# Fitting an antibody to the RimM barrel

A proline sits in a short loop between strands of the target, the PRC barrel domain of ribosome maturation factor RimM from Salinispora arenicola. Both chains of the starting antibody Fv meet there, with side chains against the proline and a hydrogen bond to its backbone.

Target: PEEFHDHQLVGLAVVTSAGERLGEIVRIDHAPAADLLVLRRPGDRDVLIPFVRAIVPEVDLAGGRVVVDPPGGL

Starting design: VH: EVTLKESGPALVKPTQTLTLTCTFSGFSLSALLVHLGWIRQPPGKALEWLANISYSDGKFYNPSLKNRLTISKDTSKNQVVLTMTNMDPVDTATYYCARTYFSEDAVWGQGTMVTVSS VL: DIQMTQSPSSLSASVGDRVTITCLASEDNIILLAWYQQKPGKAPKLLIYAHYYLNSGVPSRFSGSGSGTDYTLTISSLQPEDFATYYCQQASKSTLTFGGGTKVEIK

Every structure and binding effect described here is a computed prediction, not a measurement. Binder residues are marked VH or VL and numbered sequentially along each chain.

## 1. VH H35->R

Does VH H35->R push affinity up or down? Up, the prediction says, and the replacement is kept.

The CDR-H1 histidine rests against target A33 and A34. Arginine does too, but adds hydrogen bonds to the backbone of target A31, P32 and A34 and a salt bridge to target D35. Its reach and positive charge probably suit this loop.

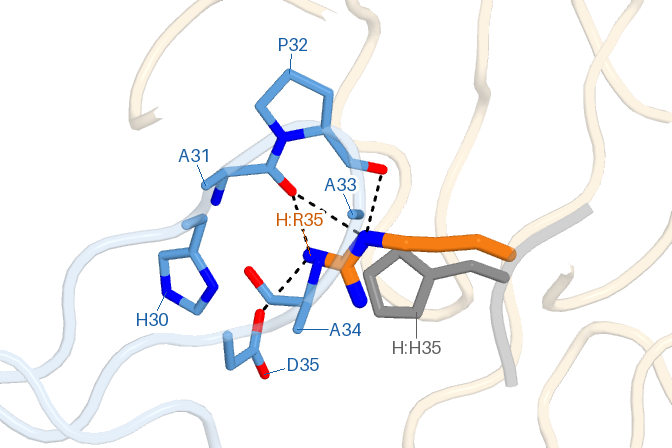
VH H35->R, with the old side chain gray, the new one orange and target H30 through D35 blue. Here and below, any dashes link polar atoms that lie close in one sampled model; the text counts only contacts that most of the models share.

## 2. VH L32->R / VH F60->T / VL S92->Y

What's the likely effect of this combination? Likely a large loss in binding, so it is dropped.

Beforehand, VH L32 touches target E3 and F4, VH F60 covers target H30 through P32, and VL S92 grazes the same loop. The variant cannot be placed reliably, leaving the cause unresolved.

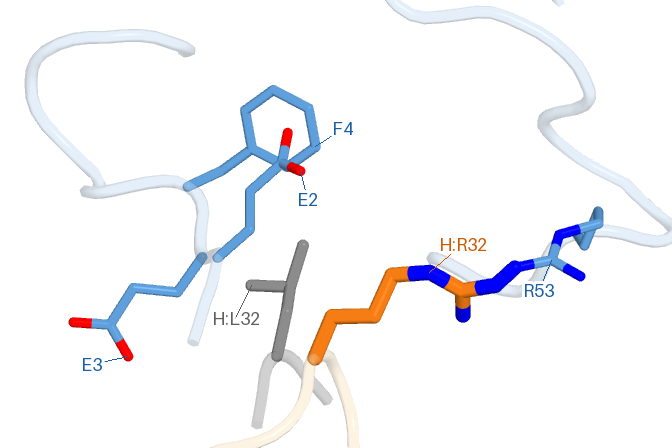
VH L32->R with target E2, E3, F4 and R53.

## 3. VL Y53->H

Does VL Y53->H hurt binding? No, it is predicted to be essentially neutral.

Either ring at this CDR-L2 position lies against target A54. Tyrosine stays.

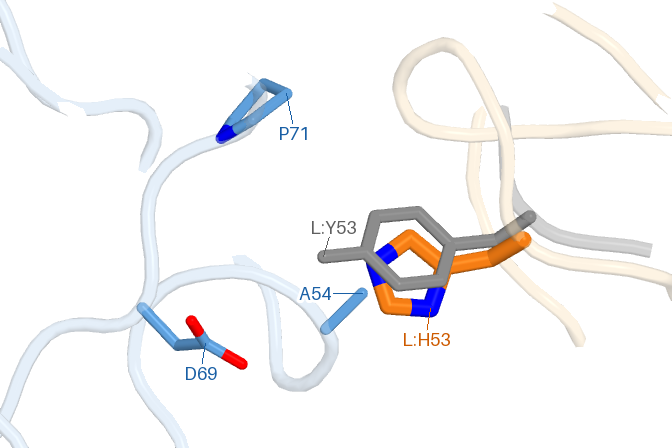
VL Y53->H with target A54, D69 and P71.

## 4. VL L32->Y

Does VL L32->Y strengthen the hold on the target? No, predicted binding gets far weaker, and leucine stays.

This CDR-L1 leucine sits against target P50. Tyrosine yields no trustworthy structure, possibly because it is too bulky.

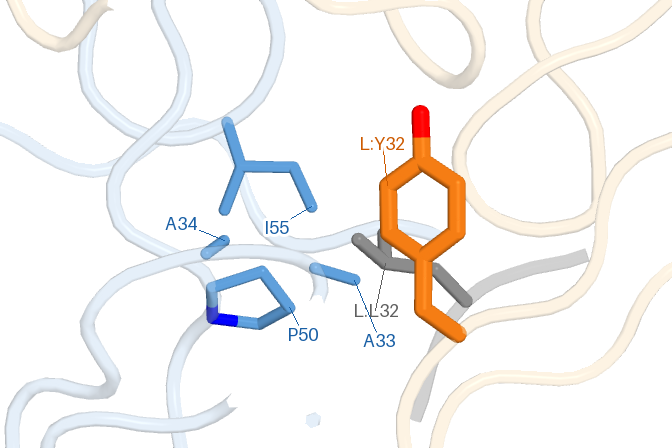
VL L32->Y with target A33, A34, P50 and I55.

## 5. VH L32->F

How does binding fare with VH L32->F? It is predicted to improve, and the replacement carries forward.

Phenylalanine keeps this CDR-H1 position against target E3 and F4 and also reaches target F51. The larger ring plausibly fills out an aromatic cluster.

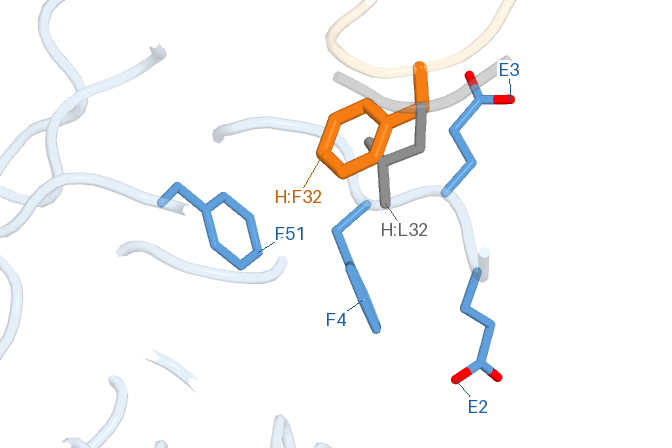
VH L32->F with target E3, F4 and F51.

## 6. VH N52->D

Would VH N52->D make the binder worse or better? Far worse, as modelled, so asparagine stays.

The CDR-H2 asparagine hydrogen-bonds to the backbone of target P32, whereas aspartate only rests against that residue. Their shapes are similar, but charged aspartate cannot donate a hydrogen bond to a carbonyl, which probably explains the loss.

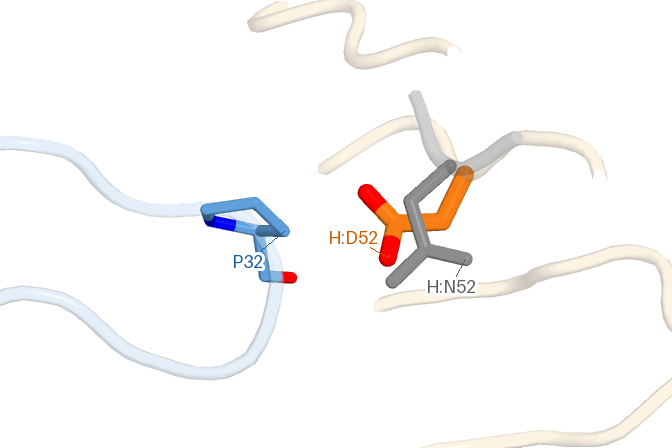
VH N52->D with target P32.

## 7. VH S54->D

Which way does VH S54->D move affinity? Neither way, it seems from the prediction, and serine remains.

Serine in CDR-H2 makes no lasting contact. Aspartate hydrogen-bonds to target H30, which VH Y55 and VH S56 now also engage. However, it lies near target D35, and repulsion may cancel the gains.

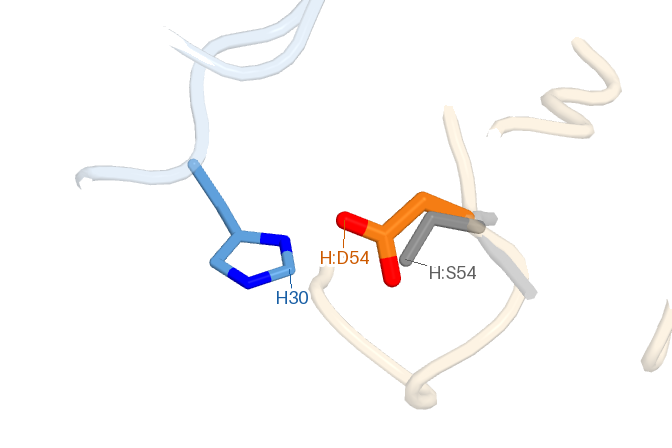
VH S54->D with target H30.

## 8. VH R35->Y / VH A106->D

What is this pair likely to do? A large loss in binding is predicted, and neither is kept.

Tyrosine still hydrogen-bonds to target D35 and the A31 backbone, but lacks arginine's salt bridge and other backbone bonds. VH position 106, in CDR-H3, has no stable contact before or after, though it could matter indirectly.

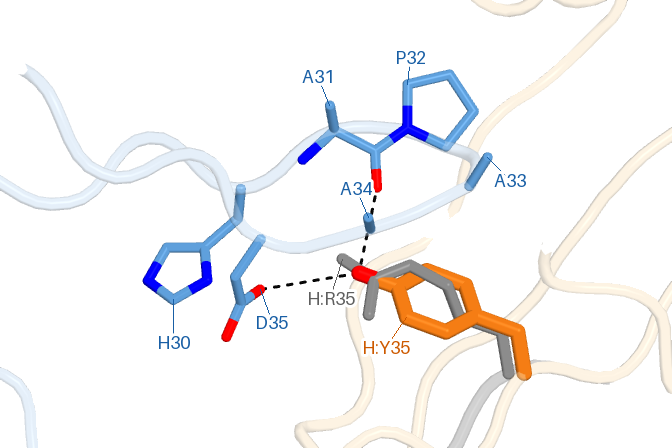
VH R35->Y with target H30 through D35.

## 9. VH F102->D / VL H51->F

Do these replacements hurt binding? No, they are predicted to help, and both join the best design so far.

In CDR-H3, phenylalanine touches target A33. Aspartate instead meets target V52, bonds to the backbone of target R53 and forms a salt bridge with its side chain. VL position 51, in CDR-L2, stays against target P71. The new polar contacts are a plausible cause, but neither replacement is tested alone.

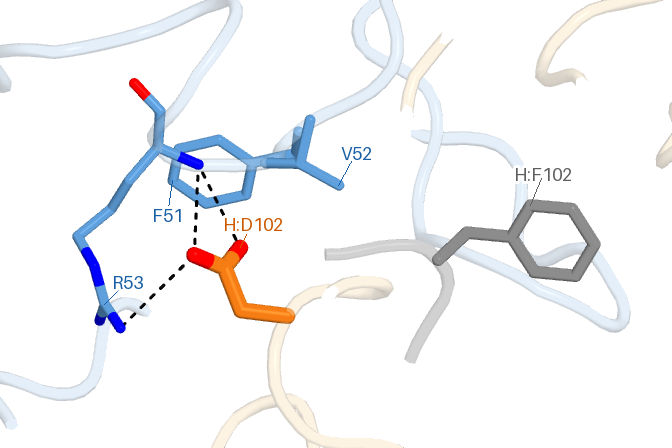
VH F102->D with target F51, V52 and R53, the old binder laid onto the new pose.

## 10. VH L33->M / VL I31->L / VL S92->D

Does this set tighten the binder's grip? Yes, computed binding strengthens, and all three are kept.

VL position 31, in CDR-L1, shifts from target L48 and P50 to the strand leucines L36 and L48. VH position 33 still only brushes target F51, as VL position 92 does target A31 and P32. VH D102 loses its salt bridge, so the contacts offer no clear explanation.

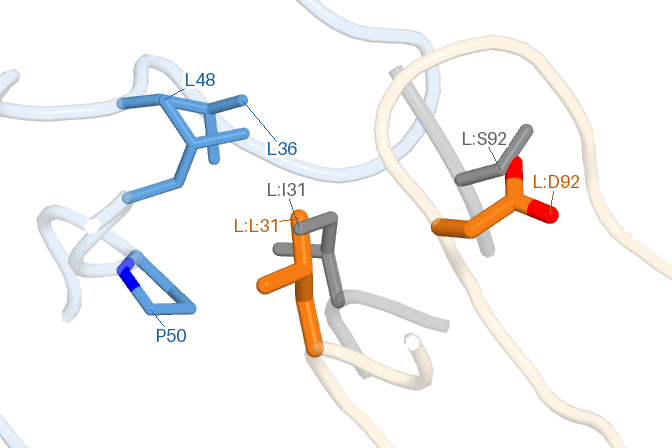
VL I31->L / VL S92->D with target L36, L48 and P50.

## 11. VH S54->D

How does VH S54->D affect binding in this newer background? Predicted binding is about unchanged, and serine stays.

Aspartate again gains a hydrogen bond to target H30 while approaching the negative charge of target D35, suggesting the same trade-off.

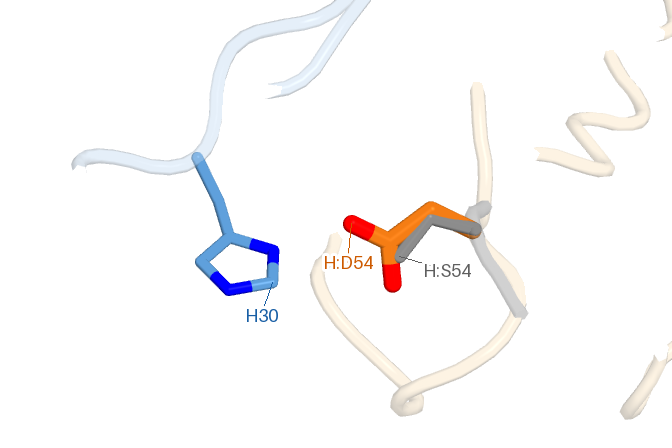
VH S54->D with target H30.

## 12. VH R35->H / VH Y101->W / VL D92->I

Would this combination bind worse or better? Much worse, by prediction, so it is discarded.

Histidine gives up the salt bridge to target D35 and the bond to the target P32 backbone. VH W101 gains contact with target A33, while VL position 92 remains peripheral. Losing arginine is the likeliest cause, given trial 1, though the others may contribute.

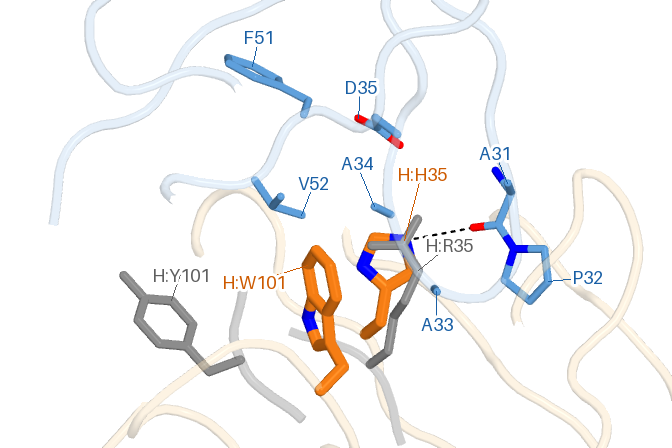
VH R35->H / VH Y101->W with target A31 through D35, F51 and V52.

## 13. VL L32->R

Does VL L32->R send affinity up or down? Sharply down in the model, so leucine stays.

Arginine keeps contact with target P50 and bonds to the target A33 backbone, but loses leucine's contact with target V52. Together with the tyrosine result, this suggests a spot suited to a compact, nonpolar side chain.

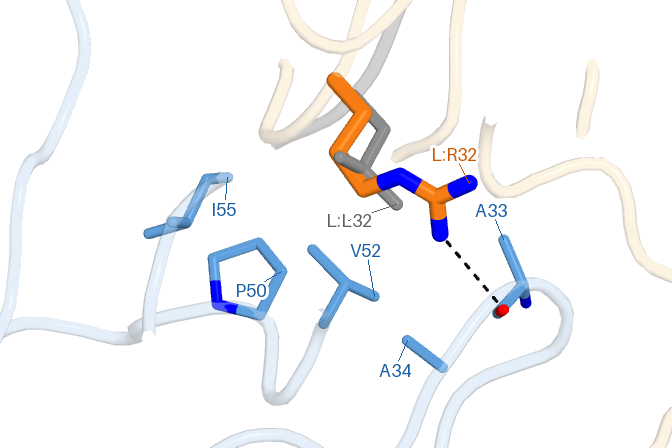
VL L32->R with target A33, P50 and V52.

## 14. VH Y55->D / VL L31->F / VL Y49->L

What should we expect from these replacements? A predicted loss in binding, and none is kept.

VH Y55, in CDR-H2, leans on and hydrogen-bonds to target D35, while aspartate does neither and may be repelled. VL F31 retains target L36 and L48, and VL framework position 49 loses a faint touch on target A54. The blame cannot be apportioned.

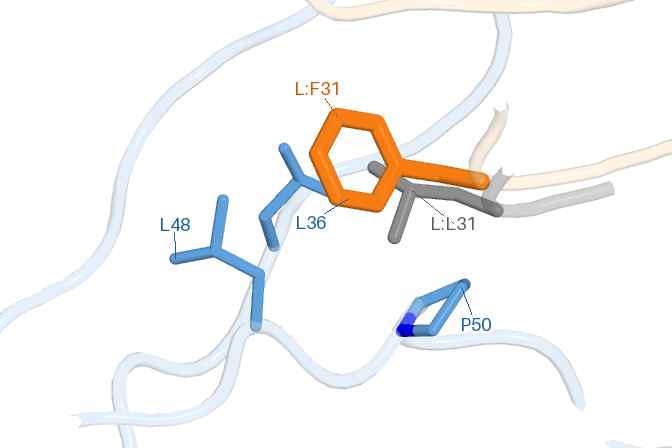
VL L31->F with target L36, L48 and P50.

## 15. VH M33->L

Does binding suffer with VH M33->L? No, the computed effect is essentially neutral, and methionine remains.

Both CDR-H1 side chains just skim target F51. This reversal suggests that trial 10's gain comes from one or both VL replacements.

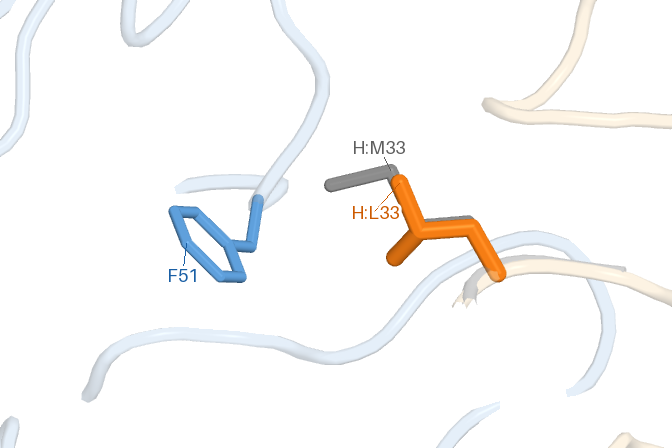
VH M33->L with target F51.

## 16. VL L32->Y / VL Y53->I

Does this pair strengthen binding? No, it is modelled as far weaker and is dropped.

VL Y32 loses leucine's hold on target P50 and V52. VL I53 loses a backbone hydrogen bond to target A54 and scarcely reaches that residue. Trial 4 suggests that VL Y32 could be enough to explain the drop.

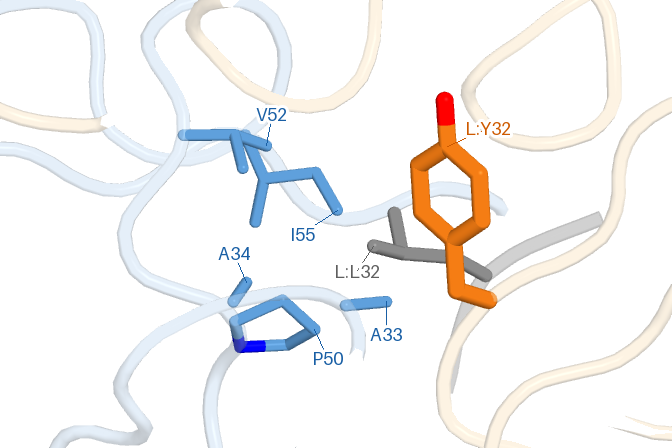
VL L32->Y with target P50, V52 and I55.

## 17. VH F32->L / VH R35->L / VL L31->V

How does binding respond to this set? It is heavily impaired in the prediction, so nothing carries forward.

VH L35 touches only target P32, with none of arginine's polar bonds. VH L32 still reaches target F4 and F51, and VL V31 trades target L48 for P50. The lost bonds probably matter, but trial 5's replacement is undone too.

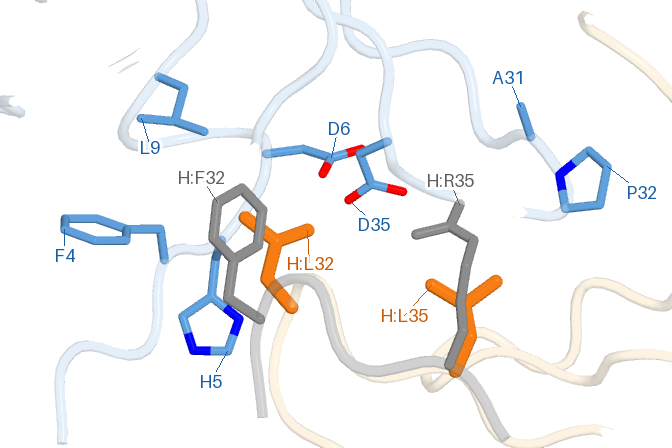
VH F32->L / VH R35->L with target F4, H5, P32 and D35, the old binder laid onto the new pose.

## 18. VH R35->F / VH Y55->H

Would this pair make a worse binder or a better one? Worse, as computed, and it is not kept.

Phenylalanine covers target P32 through A34 without arginine's hydrogen bonds or salt bridge. VH H55 keeps a hydrogen bond to target D35 but no longer nestles against it. Either loss could contribute.

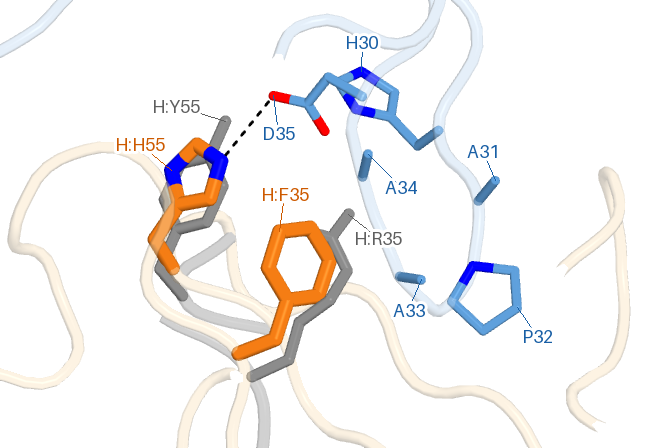
VH R35->F / VH Y55->H with target H30 through D35.

## What this target wants

The best design overall comes from trial 10: VH: EVTLKESGPALVKPTQTLTLTCTFSGFSLSAFMVRLGWIRQPPGKALEWLANISYSDGKFYNPSLKNRLTISKDTSKNQVVLTMTNMDPVDTATYYCARTYDSEDAVWGQGTMVTVSS VL: DIQMTQSPSSLSASVGDRVTITCLASEDNILLLAWYQQKPGKAPKLLIYAFYYLNSGVPSRFSGSGSGTDYTLTISSLQPEDFATYYCQQADKSTLTFGGGTKVEIK

It carries VH L32->F / VH L33->M / VH H35->R / VH F102->D / VL I31->L / VL H51->F / VL S92->D. Its interface is confidently modelled, and it is predicted to bind far better than the start.

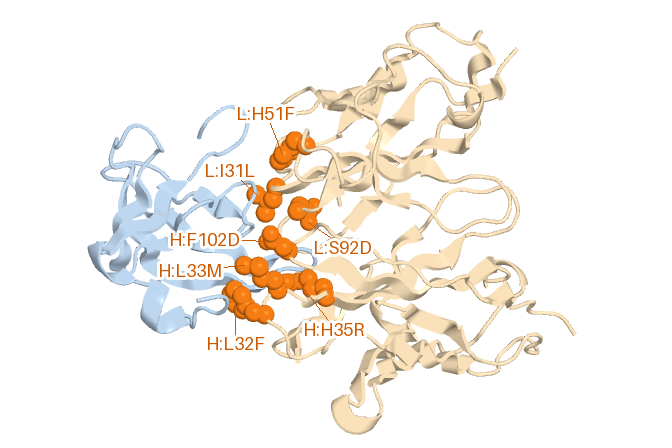
The final complex, with the target pale blue, the binder pale orange and side chains that differ from the start as orange spheres.

The predictions favor hydrogen-bond donors around target A31 through D35: arginine at VH 35 for the backbone and the acid, asparagine at VH 52 for the proline's carbonyl, and tyrosine at VH 55 beside the acid. VH W49, VH F60 and VL L96 enclose the proline.

Around that center, they favor fitted nonpolar side chains: phenylalanine at VH 32 against target F4 and F51, and leucine at VL 32 against target P50 and V52. VH D102 at the target R53 backbone, VL L31 on the target's strand leucines and VL F51 on target P71 also belong to favored designs, though each arrives with other replacements.

The predictions argue against replacing VH R35, putting aspartate at VH 52, or placing tyrosine or arginine at VL 32. Aspartate at VH 54, close to target D35, brings no predicted benefit despite its new hydrogen bond.